# Designing a minibinder for the glucose-subfamily PTS IIA component of Garciella nitratireducens

Target sequence: MFFSKKELLYSPLKGMIFPITQAPDEAFSQKMIGDGICIDPEDGLVVSPVNGTVTTILPSKHAIGIQTKKGNEILVHFGMDTVSLNGEGFTQRVKTGDKVKVGDLILEVNLQKIRDKVPSLITPVVITNMEGKIIRVLKEGQVNRGEEIIEIK

Starting binder: MKSRKERFYATLETIKDIADEKRMNEEEVKDFIAEFLSEVGFPSKYEHYFIILVLRYLARKRQ

In silico complex, binder last:
Amino acid sequence: MFFSKKELLYSPLKGMIFPITQAPDEAFSQKMIGDGICIDPEDGLVVSPVNGTVTTILPSKHAIGIQTKKGNEILVHFGMDTVSLNGEGFTQRVKTGDKVKVGDLILEVNLQKIRDKVPSLITPVVITNMEGKIIRVLKEGQVNRGEEIIEIK
Amino acid sequence: MKSRKERFYATLETIKDIADEKRMNEEEVKDFIAEFLSEVGFPSKYEHYFIILVLRYLARKRQ
Repeated sequence: MFFSKKELLYSPLKGMIFPITQAPDEAFSQKMIGDGICIDPEDGLVVSPVNGTVTTILPSKHAIGIQTKKGNEILVHFGMDTVSLNGEGFTQRVKTGDKVKVGDLILEVNLQKIRDKVPSLITPVVITNMEGKIIRVLKEGQVNRGEEIIEIK
Repeated sequence: MKSRKERFYATLETIKDIADEKRMNEEEVKDFIAEFLSEVGFPSKYEHYFIILVLRYLARKRQ
């Protein structure tokens, strides 16, 4: 039984999932950053979409990168232009180097505090190292945290 | 005139090459990216995308 190249991503958020090509930022919608999906979040609780190691947390805390044992690099980028908040409204629950499992809380976002300060809360979830890979999107519409959303192959 | 996407990838490859050649640490990469994007006239709102992608690239290469 061969499942060696396949890896699942699980929804890090509760909300509405839709194609990355509909992101309201050309860097994501043109797949310049990577391939994946968007989620329009219902709340500010962000969990790990994979089992892996936290490799990147920006000082502004809006983006967290996680690397899996299979070498897939996952980026959760909360909202649009959220780098401009300089960390306001974001509470980091992990640090670089931490090992995480699917469903572990990685970030808390105070939506009430930030909603009116940025153009969008839409959150890309992308694989940043797509070379030699393809994805299959497994969900549309409403998702809960921990539901299967993407198969990388 | 090149598209934004084409400029992004060309700029990214240049930054990766220079950062790797000079063996830049994380703070040096961040400072370099800010200066380089200003010099070539790339919108500063993209700065953190470059930082993310360059740091992940360097981490992979130096494993």

All structures and binding outcomes here are computational estimates, and none has been measured.

## The end of helix 3

The R60A mutant is predicted to keep its affinity. R60, on the binder's third helix, lies against the target's E73 and forms a salt bridge with it, whereas alanine makes no lasting contact. The ion pair appears dispensable, and the starting design remains the baseline.

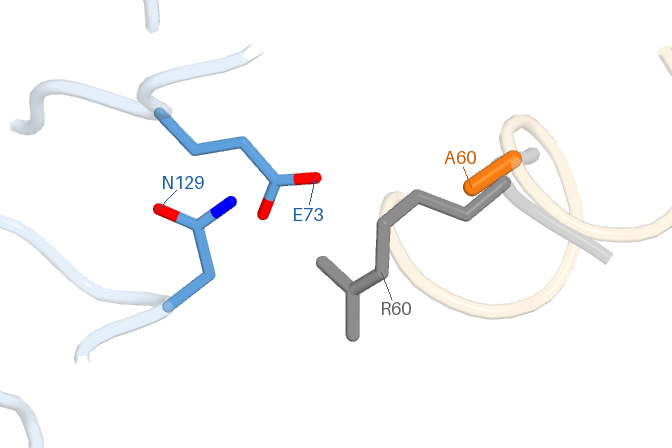
R60A near the target's E73 and N129, with the old side chain in gray, the new one in orange and target residues in blue. Dashes in these pictures mark polar contacts in a single prediction; the text counts only contacts that most of the models share.

The R60Q mutant should bind about as well as the baseline does. Glutamine still rests on the target's E73 but has no charge to pair with it. Elsewhere, binder Y46 gains contact with target E26, and binder H48 loses its hydrogen bond to target H62. Neither replacement improves on R60, so it stays.

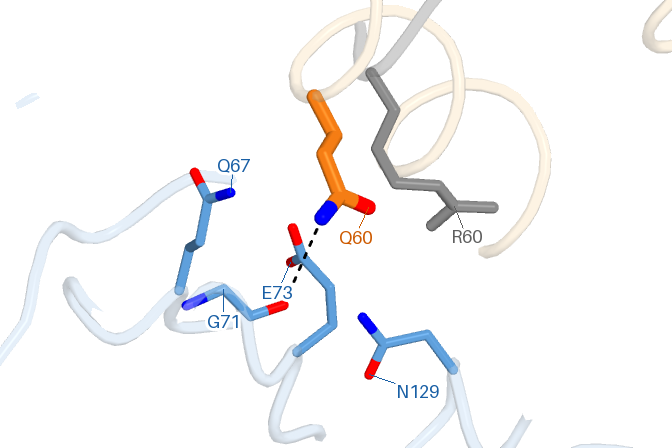
R60Q with the target's Q67, G71, E73 and N129.

## Facing the target's histidines

The predicted effect of H48E is much stronger binding. H48, on helix 3, hydrogen-bonds to the target's H62 and H77 and sits against its L58 and V83. Glutamate keeps both hydrogen bonds and the V83 contact, and trades packing on L58 for packing on H77. Binder Y46 also settles against target E26.

The hydrogen-bond partners are unchanged, so the gain may lie in the quality of those bonds. A carboxylate is an excellent acceptor for histidine NH groups, especially if either ring carries some positive charge. H48E becomes the baseline.

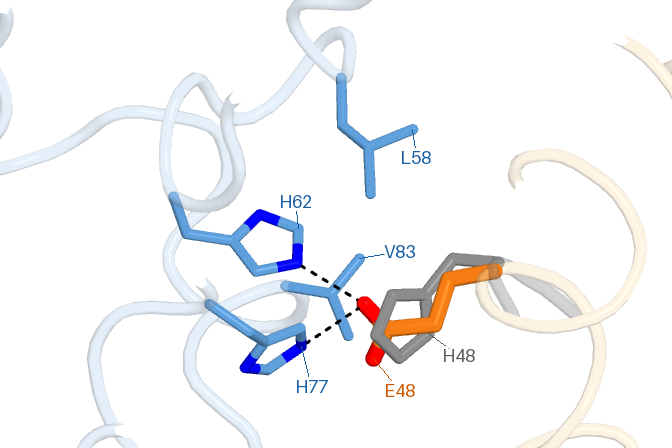
H48E among the target's L58, H62, H77 and V83.

## Helix 1 and the loop around target M32

The F8I mutant is predicted to lose a great deal of affinity. Both side chains lie against the target's M32. Binder Y46 loses its packing on target E26, while binder E48 and L53 pick up contacts with target H62 and I33, respectively. These shifts don't explain so large a drop. Possibly a flat aromatic ring fits against methionine, or supports the binder's fold, better than branched isoleucine does. F8 stays.

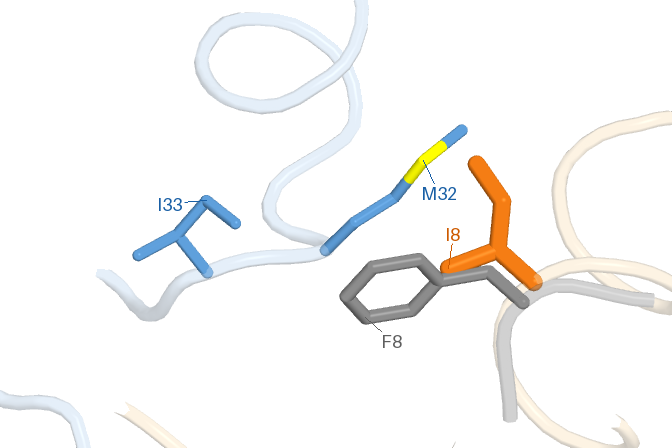
F8I beside the target's M32 and I33.

The K5R mutant should hold the target about as tightly as the baseline. Like lysine, arginine hydrogen-bonds to the backbone of target Q30 and leans on M32. It adds packing on Q30, while binder R56 loses a hydrogen bond to target T128. Either long, basic side chain seems adequate, and K5 is retained.

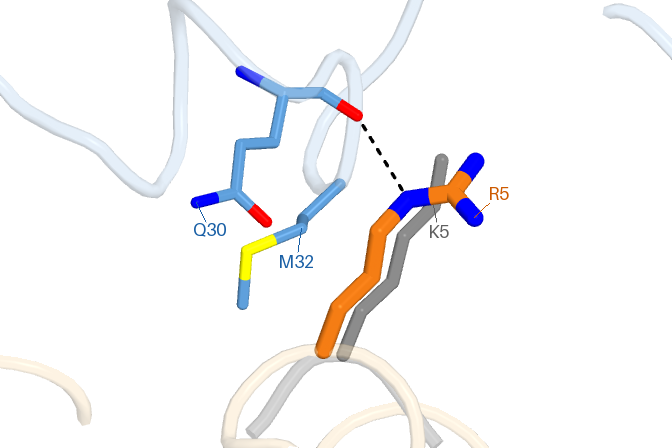
K5R with the target's Q30 and M32.

Y9W leaves predicted binding essentially unchanged. Y9 hydrogen-bonds to the backbone of target K31 and rests on M32. Tryptophan gives up that bond and only grazes M32, which suggests that neither interaction contributes much. The substitution is not carried forward.

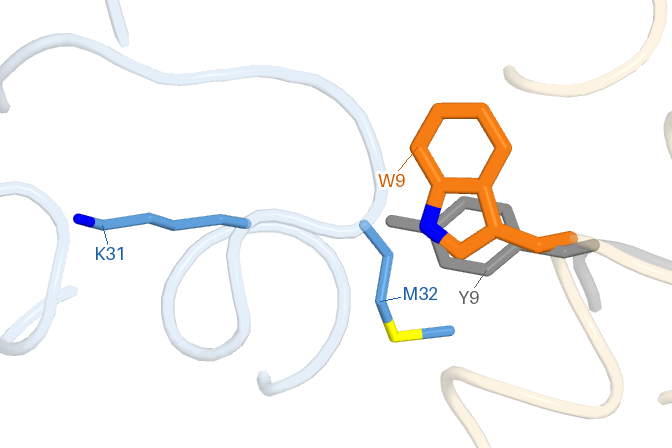
Y9W near the target's K31 and M32.

## Helix 3 against the target's strands

The R56M mutant gains affinity in the prediction. In the baseline, R56 lies on the target's E73 and hydrogen-bonds to T128 and the backbone of I66. Methionine gives up both bonds and packs against target G65 and E73. Its neighbors make new contacts too: binder I52 and L55 with target T56, and binder L53 with target I33.

A plausible reading is that a flexible, nonpolar side chain lets the helix sit more snugly on the strands, without the cost of stripping water from a charged group. R56M joins H48E in the baseline.

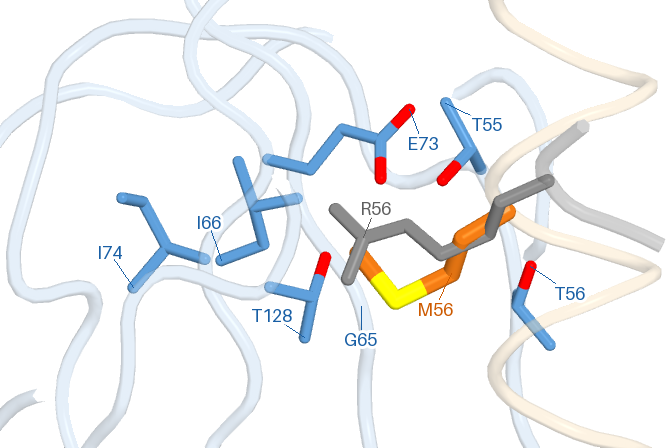
R56M over the target's T55, T56, G65, I66, E73, I74 and T128.

## Away from the contact surface

The A34E mutant should bind much as the baseline does. Position 34 is on helix 2, and neither alanine nor glutamate makes steady contact with the target. The added negative charge is not adopted.

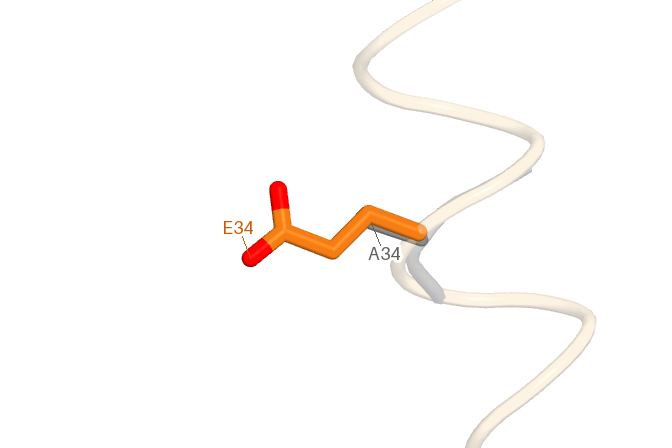
A34E, with no target residue close enough to be drawn.

D17K is expected to make binding neither stronger nor weaker. It reverses a charge on helix 1, but neither side chain engages the target, which probably explains the indifference. D17 stays.

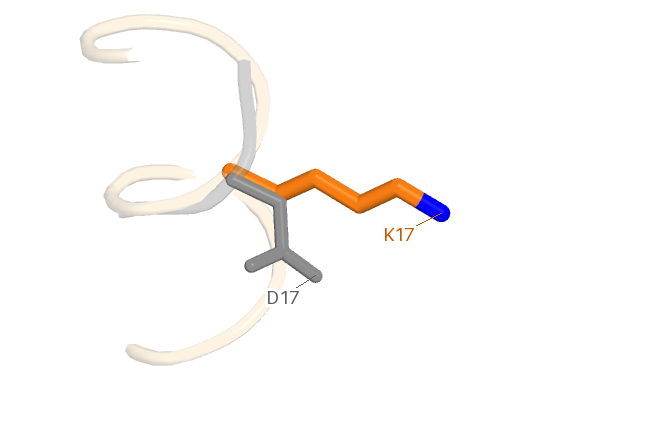
D17K, with no target residue near enough to show.

## The flanks of helix 3

The Y57M mutant is predicted to retain its affinity. Tyrosine only brushes the target's E73, and methionine does the same. The aromatic ring seems to add little at this margin of the interface, and the baseline is unchanged.

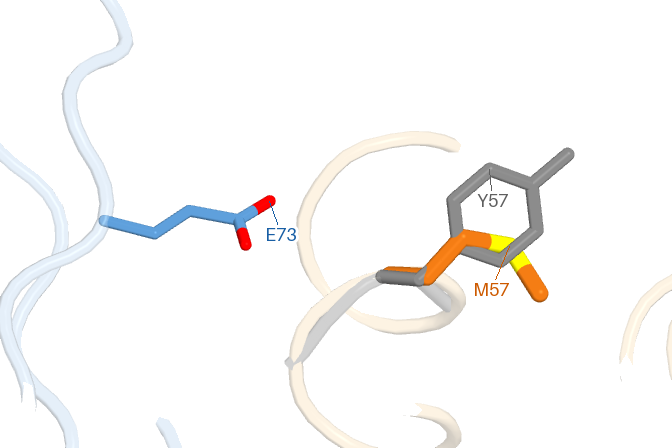
Y57M near the target's E73.

The I51Y mutant should match the baseline in binding strength. Isoleucine hardly reaches the target's L58, whereas the larger tyrosine packs against it. Meanwhile, binder K30 on helix 2 loses contact with target P59, so the gain and loss may cancel. I51 is kept.

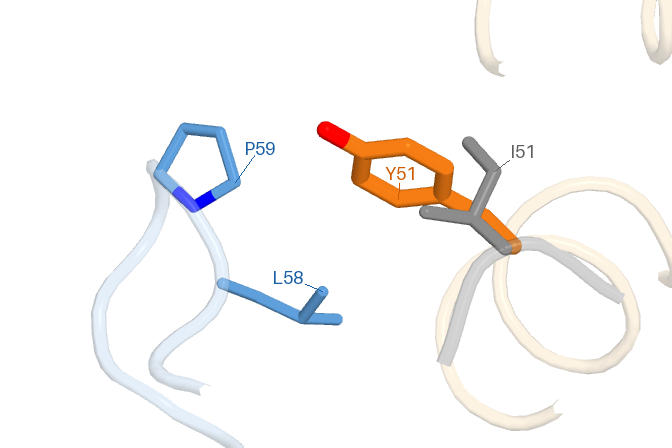
I51Y beside the target's L58 and P59.

## Back at the histidines

The expected effect of E48K is weaker binding. Lysine loses glutamate's hydrogen bonds to target H62 and H77, along with its packing on H77 and V83, and forms a salt bridge with target D81 instead. Other contacts rearrange: binder K45 pairs with target E26 and binder M56 gains packing, but binder F8, K30 and I52 each lose a contact.

Lysine's charged amine cannot accept hydrogen bonds as histidine and glutamate can, and the new salt bridges apparently fail to compensate. E48 stays.

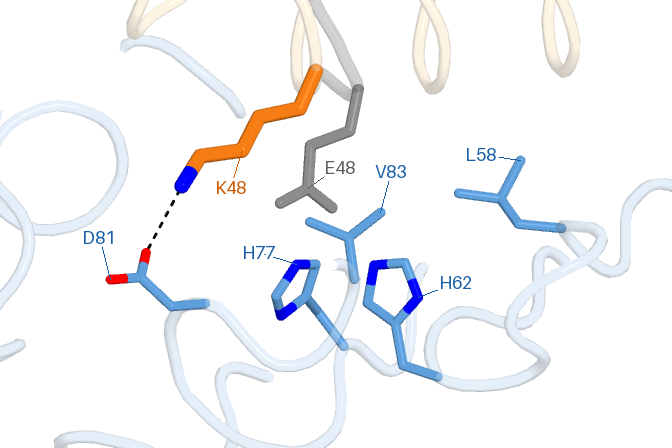
E48K with the target's L58, H62, H77, D81 and V83.

## Around target residues 25 to 33

The R4L mutant is predicted to maintain its affinity. R4, near the start of helix 1, forms a salt bridge with the target's E26. Leucine exchanges this for nonpolar contact with target M32, and binder Y49 loses its packing on target D25. With no net benefit, R4 remains.

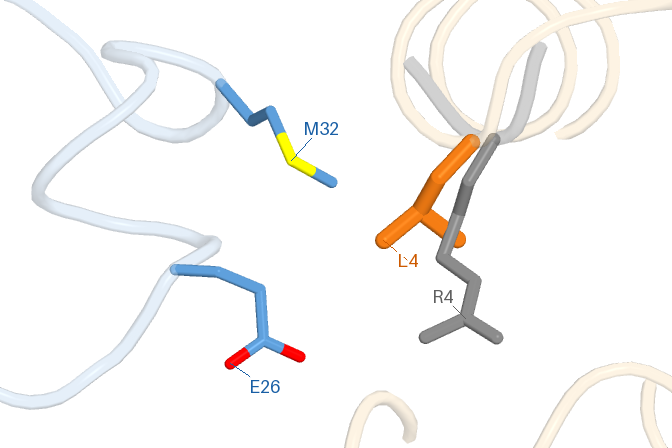
R4L near the target's E26 and M32.

The Y9F mutant should bind on a par with the baseline. Removing the hydroxyl eliminates the hydrogen bond to the backbone of target K31, while the ring stays on M32. As with tryptophan, that bond looks optional. The baseline keeps Y9.

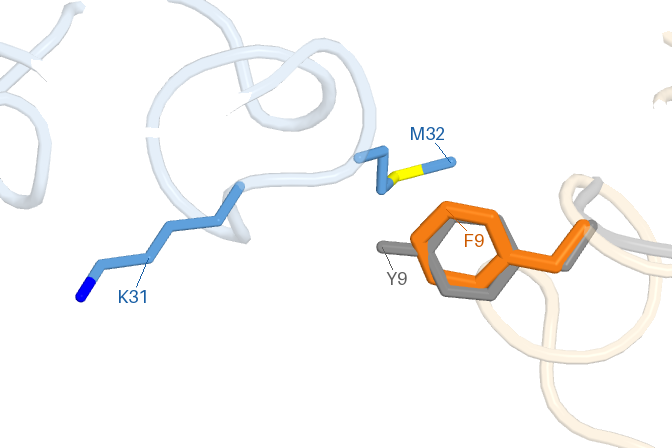
Y9F with the target's K31 and M32.

Y49V makes predicted binding far weaker. From helix 3, Y49 hydrogen-bonds to the target's D25 and packs across D25, A27, F28 and I33. Valine reaches only I33. The losses spread further: the salt bridge from binder R4 to target E26 disappears, as do the contacts of binder F8 with target I33 and binder I52 with target T56.

Tyrosine probably acts as an anchor that also positions the surrounding residues, although this mutant cannot separate the ring's contribution from the hydroxyl's. Y49 stays.

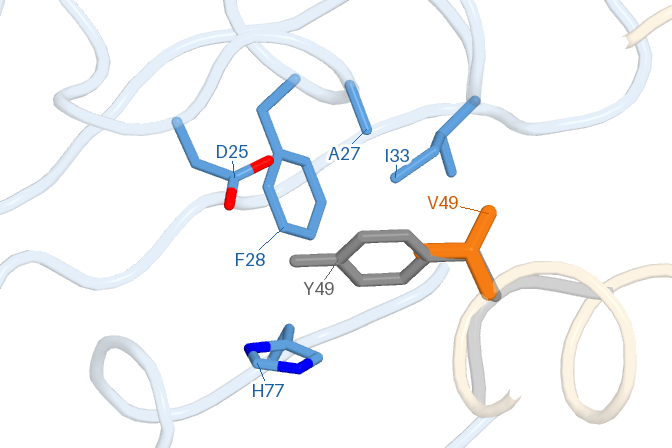
Y49V among the target's D25, A27, F28, I33 and H77.

The R4V mutant shows little change in computed affinity. Valine loses the salt bridge to target E26 and scarcely contacts M32, while binder K45 takes over the pairing with E26. Since leucine is tolerated too, arginine seems unnecessary here, but the baseline again stands.

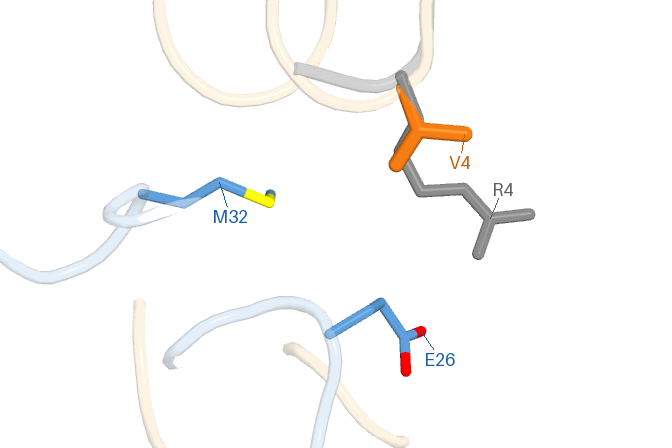
R4V near the target's E26 and M32.

## What this target wants

The best design carries H48E and R56M. It has a confidently modeled interface and is predicted to bind far better than the starting binder.

Final binder: MKSRKERFYATLETIKDIADEKRMNEEEVKDFIAEFLSEVGFPSKYEEYFIILVLMYLARKRQ

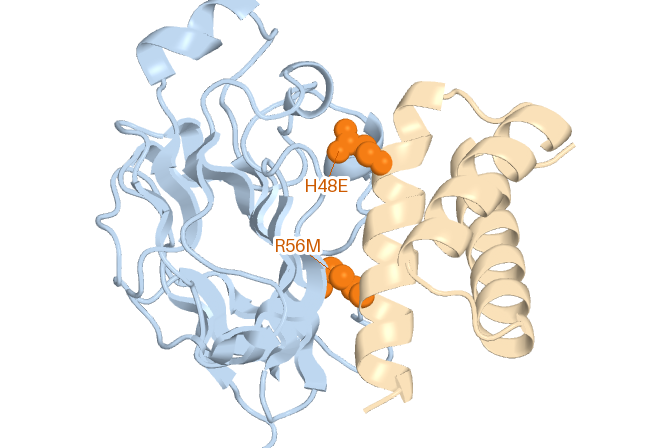
The final complex, with the target in pale blue, the binder in pale orange and the side chains that differ from the start as orange spheres.

The predictions favor an interface built around helix 3. Binder position 48 does best with a carboxylate facing the target's H62 and H77. Position 49 favors a large aromatic, here tyrosine, spanning target D25, A27, F28 and I33. Position 56 prefers nonpolar methionine to arginine over target G65 and E73. On helix 1, position 8 favors phenylalanine against target M32 and I33. Binder Y46, I52 and L53 also contact the target, but their importance is untested.

The changes to avoid, on these predictions, are lysine at binder position 48 and smaller, branched side chains in place of F8 or Y49. Binder positions 4, 5, 9, 17, 34, 51, 57 and 60 tolerate the substitutions tried, even where a salt bridge or hydrogen bond is lost, so a polar contact in a model is not enough to mark a residue as essential.